# Mutations at the interface of a nanobody with 3-phosphoglycerate kinase

Target, 3-phosphoglycerate kinase from Pseudomonadota: MTASPAADRKEVLAPIESAEIKVRESSPPQYTLHVVSGLPSGCARFSRIDVQRQGTTIDVKVLNSVPADDNVMCTMLYGTARNSAPLGSGFRSGTTYEVRVNNQRTILFTAQ

Starting nanobody (VHH, numbered sequentially along the chain): QVQLVESGGGLVQAGGSLRLSCTASGRTDDIIAIAWFRQAPGKERDRVSAIFMIGSSTWYHDSVKGRFTISRDNAKNTVYLQMNSLKPEDTAVYYCAALVARGYYTASTEFYWGQGTQVTVSS

Here is the predicted structure of the unmutated complex.
Amino acid sequence: MTASPAADRKEVLAPIESAEIKVRESSPPQYTLHVVSGLPSGCARFSRIDVQRQGTTIDVKVLNSVPADDNVMCTMLYGTARNSAPLGSGFRSGTTYEVRVNNQRTILFTAQ
Amino acid sequence: QVQLVESGGGLVQAGGSLRLSCTASGRTDDIIAIAWFRQAPGKERDRVSAIFMIGSSTWYHDSVKGRFTISRDNAKNTVYLQMNSLKPEDTAVYYCAALVARGYYTASTEFYWGQGTQVTVSS
């Protein structure tokens, strides 16, 4: 029996339970997004966090991996995943940045 | 679009009981689960309990097992959280949240949140 290749899965947006930004007081300061996201079925696995910055807006996608076939039967079990991602560097001191997480949560921070 | 209205919060003595209600309206057919979360000041929002709309399976955080019971009344589009044997550490704002999917459970999903209801447990 030949198993299907890794392309049998797709990435979808995860539901966001909570998100916060933590600051490490270094020079320069380090900003990290901490996310608690949902795994809505037994087929869902955390995939990755994608961080894209445009000016003062930081768009974050928190992605699950799920079967590519929409007809697959998955156990109705809900899990959670705790993950973090660095938000990058080069923030201008005193500037307020907007972090949008899956367009479900918005967090503001003012760079130190 | 899904709207949620919570009720039933309040002040109660330790050892007492409260029942929270969450009534859903709008595109309720897209809801695959309803959950209760709670958030104390300065703390992250924690999932307390959940119920799936299909199969009626339930989930409880270990800290509330045996004390809290989640249930639903489909005729009223309402989910309840019966909270017994309340402790001061249960003090928090309780949020109802609907997990919404686009017609199947492998699609992208999103939580829709209620406004929250305060529960305060005095010693």
């Amino acid at each position: 029996m030949t198993a299907s290749p890794a392309a049998d899965r797709k990435e979808v947006l995860a539901p966001i339970e909570s998100a916060e930004i933590k600051v490490r007081e270094s020079s320069p300061p380090q900003y990290t997004l901490h996310v608690v996201s949902g795994l809505p079925s037994g087929c869902a696995r955390f995939s990755r966090i994608d961080v894209q910055r445009q000016g003062t807006t930081i768009d974050v996608k928190v992605l699950n991996s799920v079967p590519a076939d929409d007809n697959v039967m998955c156990t109705m079990l809900y899990g959670t995943a705790r993950n973090s991602a660095p938000l990058g560097s080069g923030f201008r001191s005193g500037t307020t940045y907007e972090v949008r997480v899956n367009n479900q949560r918005t967090i503001l921070f003012t760079a130190q | 679009q899904v709207q949620l209205v919570e009720s039933g919060g309040g002040l109660v003595q330790a050892g007492g009981s409260l029942r929270l209600s969450c009534t859903a309206s709008g595109r309720t057919d897209d809801i695959i689960a309803i959950a209760w979360f709670r958030q104390a000041p300065g703390k992250e929002r924690d999932r307390v309990s959940a119920i799936f709309m299909i199969g009626s399976s339930t989930w409880y955080h270990d800290s509330v097992k045996g004390r809290f019971t989640i249930s639903r009344d489909n005729a009223k589009n309402t989910v309840y959280l019966q909270m017994n044997s309340l402790k001061p550490e249960d003090t928090a704002v309780y949020y109802c949240a609907a997990l919404v999917a686009r017609g199947y459970y492998t699609a992208s999903t999103e939580f829709y949140w209620g406004q929250g209801t305060q529960v305060t447990v005095s010693s």

All structures and binding outcomes below were computed, and none rests on an experimental measurement.

## CDR3 and the neighbouring CDR2 surface

Candidate 1, Tyr105→Met/Ser108→Gly/Thr109→Ile, was predicted to be a worse binder than the starting nanobody, which served as the template. In CDR3, Tyr105 had packed against target Met73 and Met76, and Ser108 had hydrogen-bonded to the backbone of target Leu13. Neither replacement held a stable contact. Ile109 kept threonine's contact with target Pro40 but lost Pro15. A new contact between binder Phe111 and target Ile16 apparently did not make up for these losses.

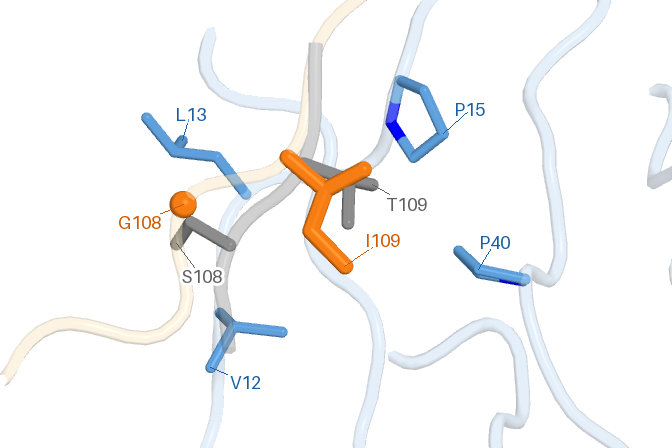
Thr109→Ile and Ser108→Gly near target Val12, Leu13, Pro15 and Pro40, with old side chains gray, new ones orange and target residues blue. Here and below, any dashes link polar atoms that lie close in one sampled model; the text goes by what most predictions agree on, which may be fewer bonds.

With Leu99→Gly/Tyr105→Asn, candidate 2, predicted binding went down sharply. The nanobody could no longer be placed confidently on the target. Leu99 had rested against target Pro15 and Tyr78, and Tyr105 against the two target methionines. Both mutations removed nonpolar surface, a plausible cause, although their effects could not be separated.

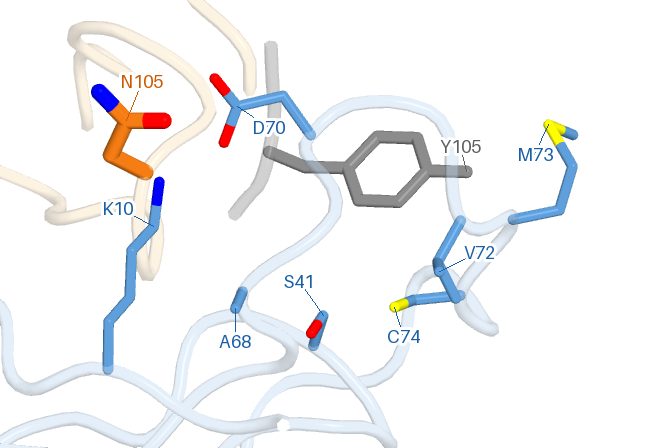
Tyr105→Asn overlaid on the template's pose, near target Asp70, Val72, Met73 and Cys74.

Introducing Phe52→Asn/Met53→Trp/Glu110→Lys in candidate 3 was predicted to leave binding about the same, and the template was retained. In CDR2, Asn52 kept phenylalanine's contact with target Met76 but lost Tyr78, while position 53 had no persistent partner before or after. Lys110 lay against target Gln104 as glutamate had, suggesting that this neutral amide could accept a long side chain of either charge.

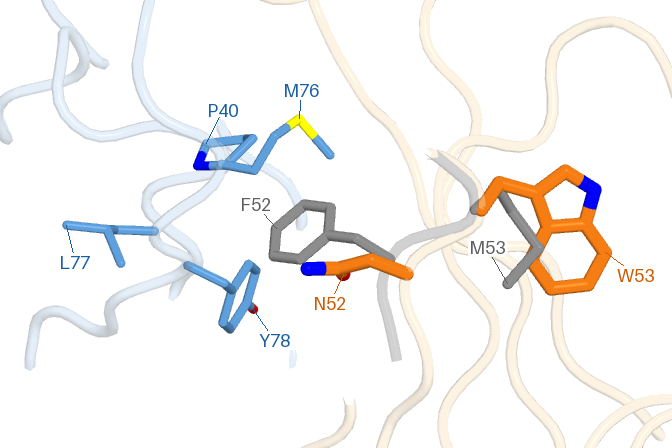
Phe52→Asn and Met53→Trp with target Pro40, Met76, Leu77 and Tyr78.

Candidate 4, Tyr104→Glu/Thr106→Ser/Phe111→Tyr, was modelled as a far worse binder and gave no reliable complex. In the template, Tyr104 contacted target Asp70, Thr106 met target Val66, and Phe111 lay against target Pro15, Glu17 and Tyr78. Charge repulsion from the aspartate, loss of a methyl group beside the valine, or the cost of burying a hydroxyl at position 111 could each have contributed.

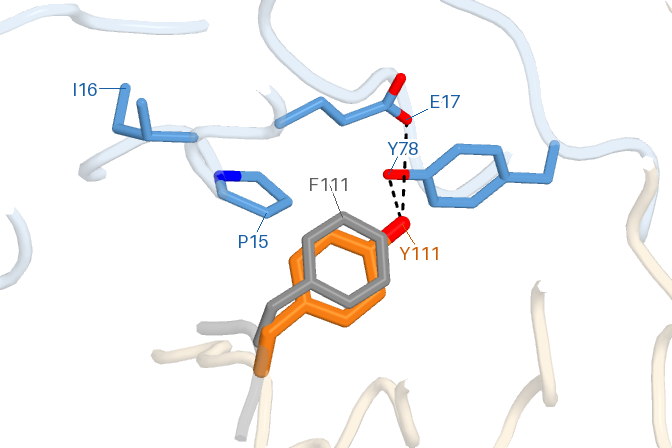
Phe111→Tyr with target Pro15, Ile16, Glu17 and Tyr78.

With Phe52→Tyr/Leu99→Ile/Ser108→Leu, candidate 5, computed binding fell steeply. The new contacts were too uncertain to read. Phe52 and Leu99 had both leaned on target Tyr78, where even an added hydroxyl or a shifted branch point might have disturbed the fit. Leucine at 108 also put a bulky nonpolar group where serine had hydrogen-bonded to target Leu13.

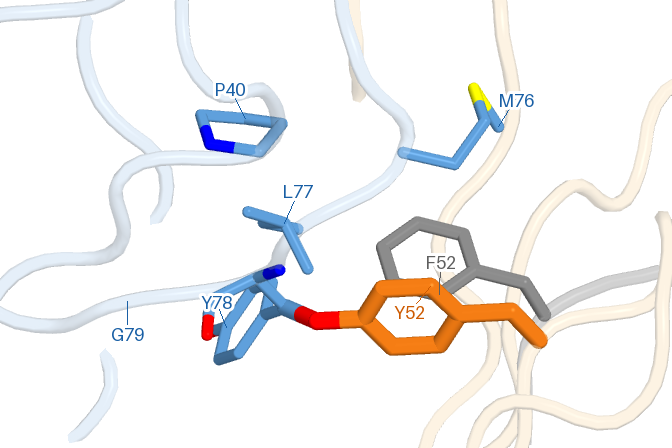
Phe52→Tyr with target Met76, Leu77, Tyr78 and Gly79.

Introducing Tyr105→Phe/Thr106→Asn in candidate 6 was predicted to raise binding, and this design became the template. Asn106 preserved threonine's packing against target Val66 and added a hydrogen bond to the backbone of target Asp69, a task suited to its longer amide side chain. Phe105 left the target methionines and only grazed target Lys10 and Asp70. Elsewhere, binder Thr109 gained a main-chain hydrogen bond with target Leu13, and binder Phe111 reached target Ile16. The added bonds may explain the gain, but neither mutation was tested alone.

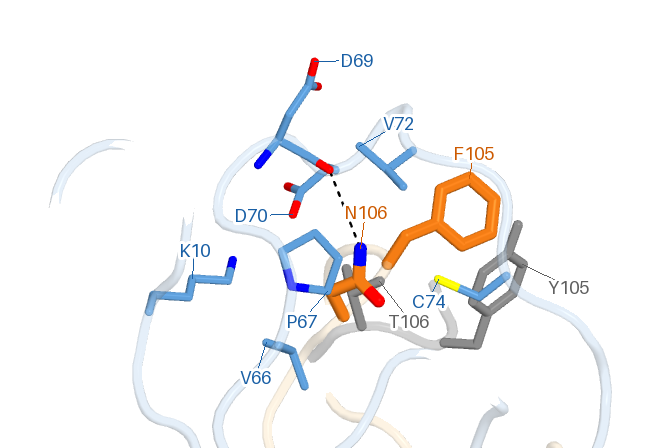
Thr106→Asn and Tyr105→Phe with target Lys10, Val66, Asp69 and Asp70.

## CDR1, CDR2 and the CDR3 segment facing target Leu13 and Gln104

Candidate 7, Ile32→Phe/Glu110→Lys, was predicted to bind far worse than the new template. No dependable pose emerged. Ile32, in CDR1, had made no lasting target contact, and Glu110 had packed against target Gln104. Because Lys110 had been tolerated in candidate 3, suspicion fell on the larger ring at 32, perhaps acting through the nanobody's own loop packing. The contacts offered no explanation.

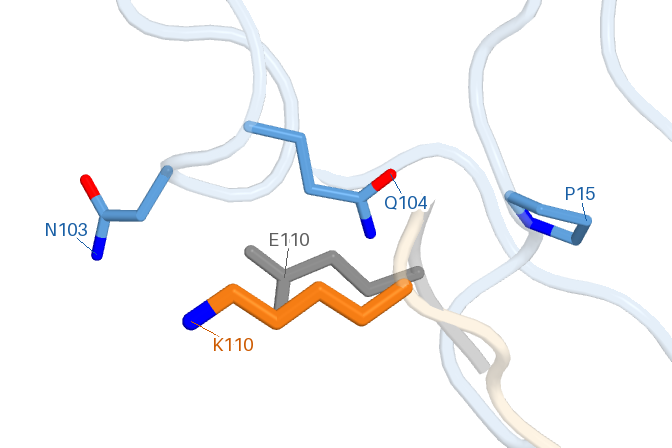
Glu110→Lys overlaid on the template's pose, near target Pro15, Asn103 and Gln104.

With Thr109→Gly/Glu110→Lys, candidate 8, predicted binding dropped greatly. Gly109 kept the backbone hydrogen bonds to target Leu13 and Gln104 but lost threonine's packing against target Pro15 and Pro40. Lys110 still met target Gln104. Preserving those bonds was evidently not enough, and glycine may have left a gap or made the loop too flexible.

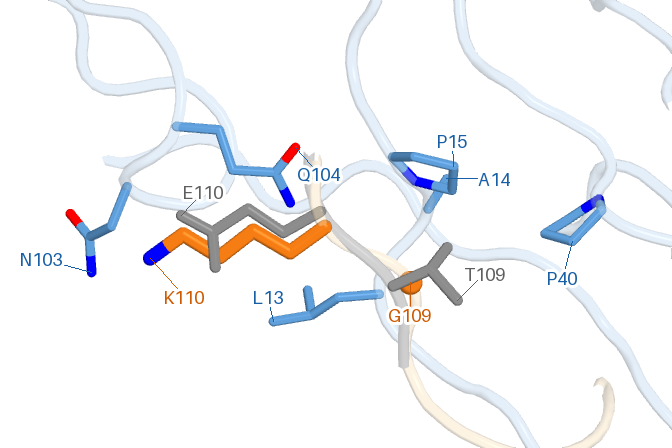
Thr109→Gly and Glu110→Lys with target Leu13, Pro15, Pro40 and Gln104.

Introducing Ile32→Phe/Thr109→Ser/Glu110→Lys in candidate 9 lowered modelled binding severely. The complex was too uncertain to show whether Ser109 kept threonine's contacts with target Leu13, Pro15, Pro40 and Gln104. Serine removed only a methyl group, and the other two mutations had already produced a similar result in candidate 7, so little could be concluded about it.

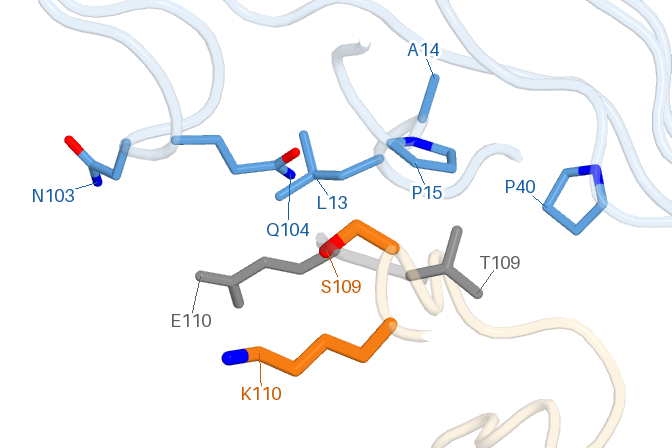
Thr109→Ser and Glu110→Lys with target Leu13, Ala14, Pro15, Pro40 and Gln104.

Candidate 10, Phe52→Val/Thr109→Glu, was computed to be a much worse binder, with no well-defined placement. Valine removed the CDR2 ring from the vicinity of target Tyr78. Glutamate brought a long, charged side chain to the spot where threonine had packed against target Pro15 and Pro40, whose rings could probably offer a carboxylate little compensation for lost water.

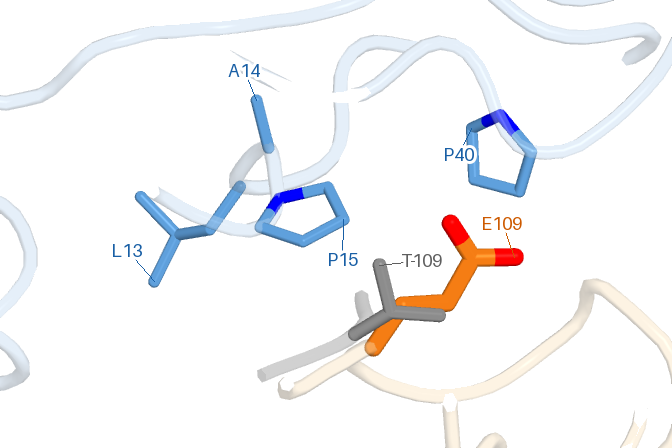
Thr109→Glu with target Leu13, Ala14, Pro15 and Pro40.

With Asn106→Tyr/Ala107→Ile, candidate 11, predicted binding went down. Tyr106 settled against target Met76, giving up asparagine's contact with target Val66 and its bond to Asp69. Ala107 had only brushed target Val12, whereas Ile107 packed against target Asp70. Binder Ser108 and Thr109 both lost their hydrogen bonds to target Leu13, suggesting that the bulkier pair had shifted CDR3 away from that strand.

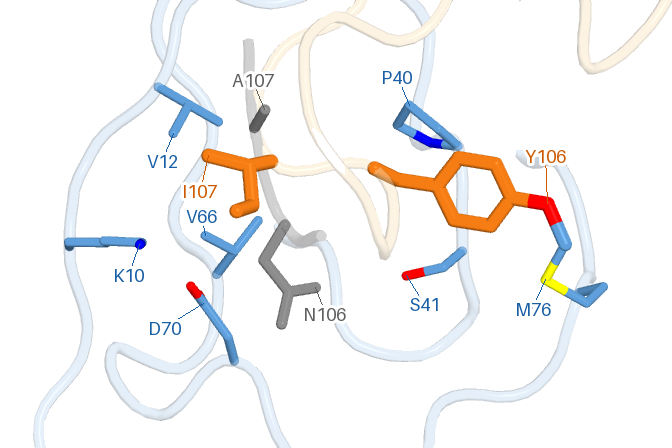
Asn106→Tyr and Ala107→Ile with target Val12, Val66, Asp70 and Met76.

Introducing Phe52→Asn/Thr109→Gly in candidate 12 was predicted to weaken binding greatly, and no trustworthy complex was obtained. The mutations removed both the ring near target Tyr78 and the side chain against target Pro15 and Pro40. Asn52 had appeared in a neutral candidate and Gly109 in a much poorer one, making glycine the likelier, though unproven, cause.

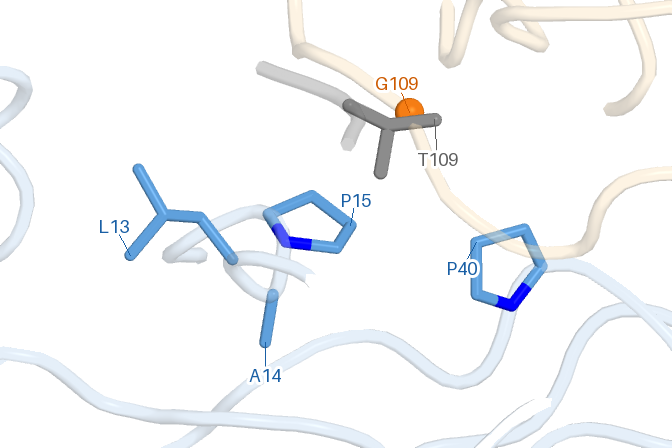
Thr109→Gly with target Leu13, Ala14, Pro15 and Pro40.

## The target's Pro15–Tyr78 patch and Asp70 loop

Candidate 13, Tyr104→Arg/Phe111→Tyr, was predicted to be a far worse binder. Tyr104 had only skimmed target Asp70, and arginine formed no stable contact despite its complementary charge. Tyr111 stayed against target Pro15, Glu17 and Tyr78 but lost Ile16, while binder Trp113 lost target Glu17. Together with candidate 4, this suggested that a hydroxyl fitted poorly at 111, although position 104 had changed both times.

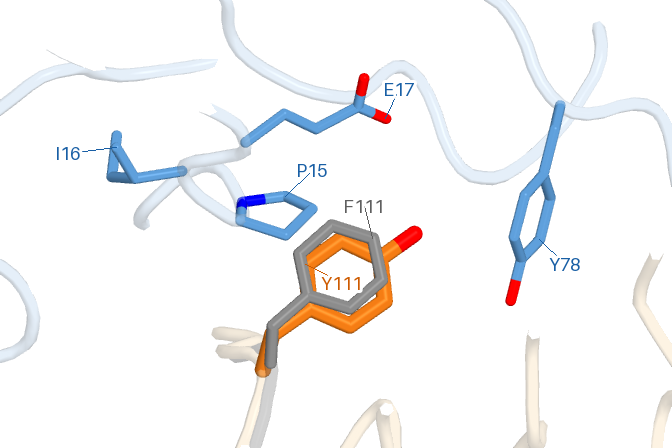
Phe111→Tyr beside target Pro15, Ile16, Glu17 and Tyr78.

With Leu99→Asp/Glu110→His, candidate 14, computed binding declined sharply. The model settled on no convincing pose. Aspartate placed a charge where leucine had covered target Pro15 and Tyr78, probably a costly exchange on such a nonpolar surface. Whether histidine could maintain glutamate's contact with target Gln104 remained unknown.

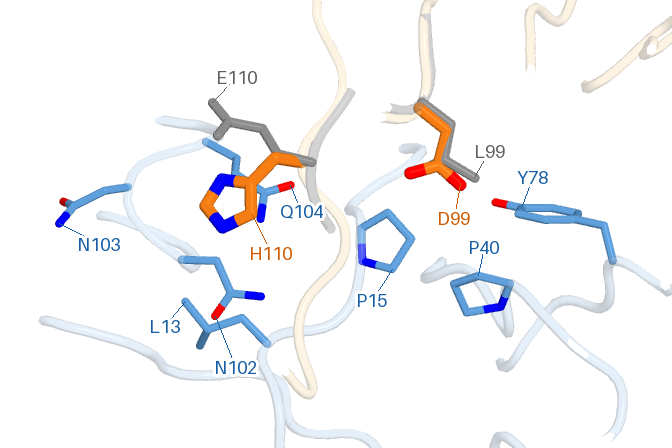
Leu99→Asp and Glu110→His overlaid on the template's pose, near target Pro15, Tyr78 and Gln104.

Introducing Leu99→Tyr/Tyr104→Trp/Phe111→Val in candidate 15 greatly reduced predicted binding and left the interface unresolved. Leu99 and Phe111 had shared target Pro15 and Tyr78. Enlarging one while shrinking the other may have spoiled their joint fit, which would imply that shape mattered as well as hydrophobicity. The effect of the larger ring at 104, near target Asp70, could not be distinguished.

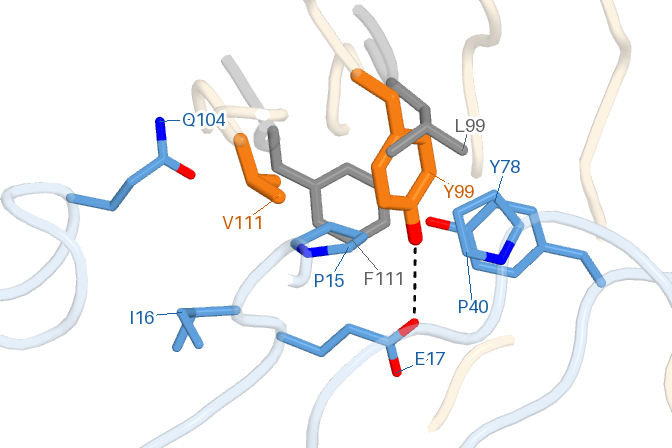
Phe111→Val and Leu99→Tyr with target Pro15, Ile16, Glu17 and Tyr78.

Candidate 16, Tyr104→Pro/Thr109→Ser/Glu110→Lys, was modelled as a better binder, and all three mutations entered the template. Pro104 packed against target Asp70, which tyrosine had scarcely reached. Binder Phe105 gained target Met73, and binder Asn106 added both packing and a hydrogen bond to the backbone at target Pro67. Lys110 retained target Gln104, while Ser109 traded threonine's packing and hydrogen bonds for glancing contacts. Proline may have stiffened CDR3 in a favorable shape, but its contribution was not isolated. Ser109 and Lys110 had also been present in candidate 9, showing how much an outcome depended on the accompanying mutations.

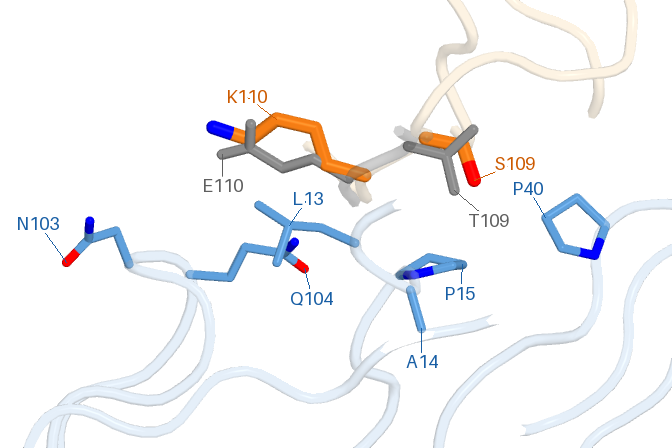
Thr109→Ser and Glu110→Lys beside target Leu13, Pro15, Pro40 and Gln104.

With Phe52→Gln/Ala107→Leu, candidate 17, predicted binding fell far below that of the updated template. Gln52 exchanged packing against target Tyr78 for a hydrogen bond to the backbone of target Met76, and binder Glu44 gained one to target Ser18. Leu107, like alanine, hardly reached target Val12. Since Asn52 had lost the same packing without evident penalty in candidate 3, the contacts did not readily explain so large a drop.

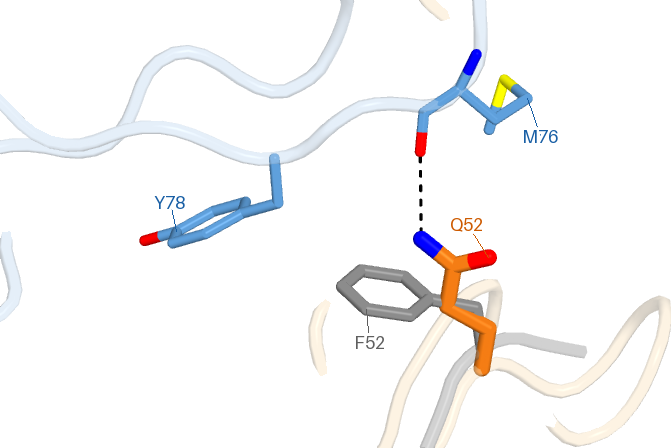
Phe52→Gln with target Met76 and Tyr78.

Introducing Asn106→Thr/Phe111→Glu in candidate 18 was predicted to lower binding drastically, with no credible pose remaining. The reversion at 106 removed the asparagine that had bonded to the backbone of target Pro67 and Asp69. Glu111 replaced a ring lying against target Pro15, Ile16 and Glu17, probably sacrificing nonpolar packing while bringing two negative charges together.

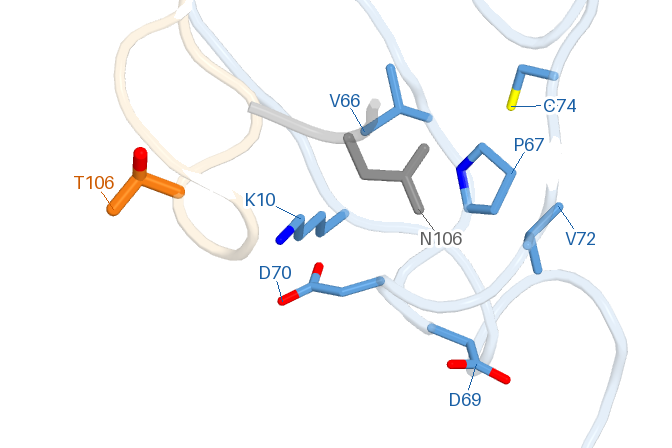
Asn106→Thr overlaid on the template's pose, near target Val66, Pro67, Asp69 and Asp70.

Candidate 19, Phe105→Lys/Ser109→Trp, was computed to be a far worse binder. Trp109 spread across target Val12, Pro15, Pro40, Ala44, Asn64 and Val66 and restored the backbone bonds to target Leu13 and Gln104. Binder Phe52 and Leu99 also gained contacts. However, Lys105 abandoned phenylalanine's packing against target Met73, Cys74 and Met76, binder Pro104 lost target Asp70, and binder Asn106 lost target Val66 and its bond to Pro67. The new packing apparently could not offset the loosening of residues 104–106.

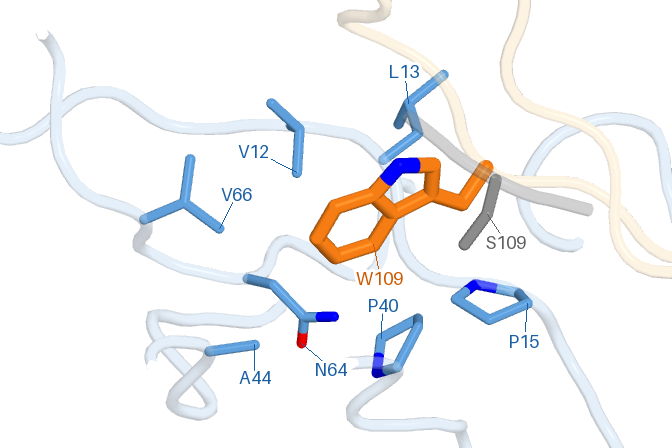
Ser109→Trp with target Val12, Pro15, Pro40, Ala44, Asn64 and Val66.

## The interface as a whole

The best design was candidate 16, which carried Tyr104→Pro/Tyr105→Phe/Thr106→Asn/Thr109→Ser/Glu110→Lys relative to the start. It was predicted to bind far better than the starting nanobody, and its interface was modelled with confidence.

Final sequence: QVQLVESGGGLVQAGGSLRLSCTASGRTDDIIAIAWFRQAPGKERDRVSAIFMIGSSTWYHDSVKGRFTISRDNAKNTVYLQMNSLKPEDTAVYYCAALVARGPFNASSKFYWGQGTQVTVSS

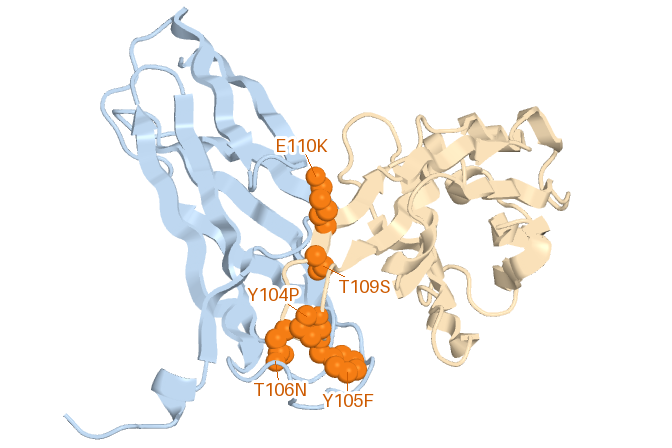
The whole final complex, with the target pale blue, the binder pale orange and side chains that differ from the start as orange spheres.

The predictions favored a closely fitted nonpolar core, with binder Leu99 on target Pro15 and Tyr78 and binder Phe111 on target Pro15, Ile16 and Glu17. Every candidate that altered either fared far worse, though always alongside other mutations. Binder Phe52 also covered target Tyr78, and only asparagine replaced it without apparent cost. The framework, which was never varied, placed Phe37 and Trp113 against target Glu17 and formed salt bridges from Arg47 to target Glu17 and from Glu44 to target Arg82.

Along the rest of CDR3, the predictions favored proline at 104 against target Asp70, a nonpolar ring at 105 against the target methionines, and asparagine at 106 bonding to the backbone of target Pro67 and Asp69. Small residues suited the next stretch: alanine at 107, serine at 108 bonding to target Leu13, and serine or threonine at 109. Position 110 accepted glutamate or lysine against target Gln104. As far as combined mutations could show, the changes to avoid were charge or altered shape at 99 and 111, glycine at 108 or 109, bulky side chains from 106 to 109, and phenylalanine at 32.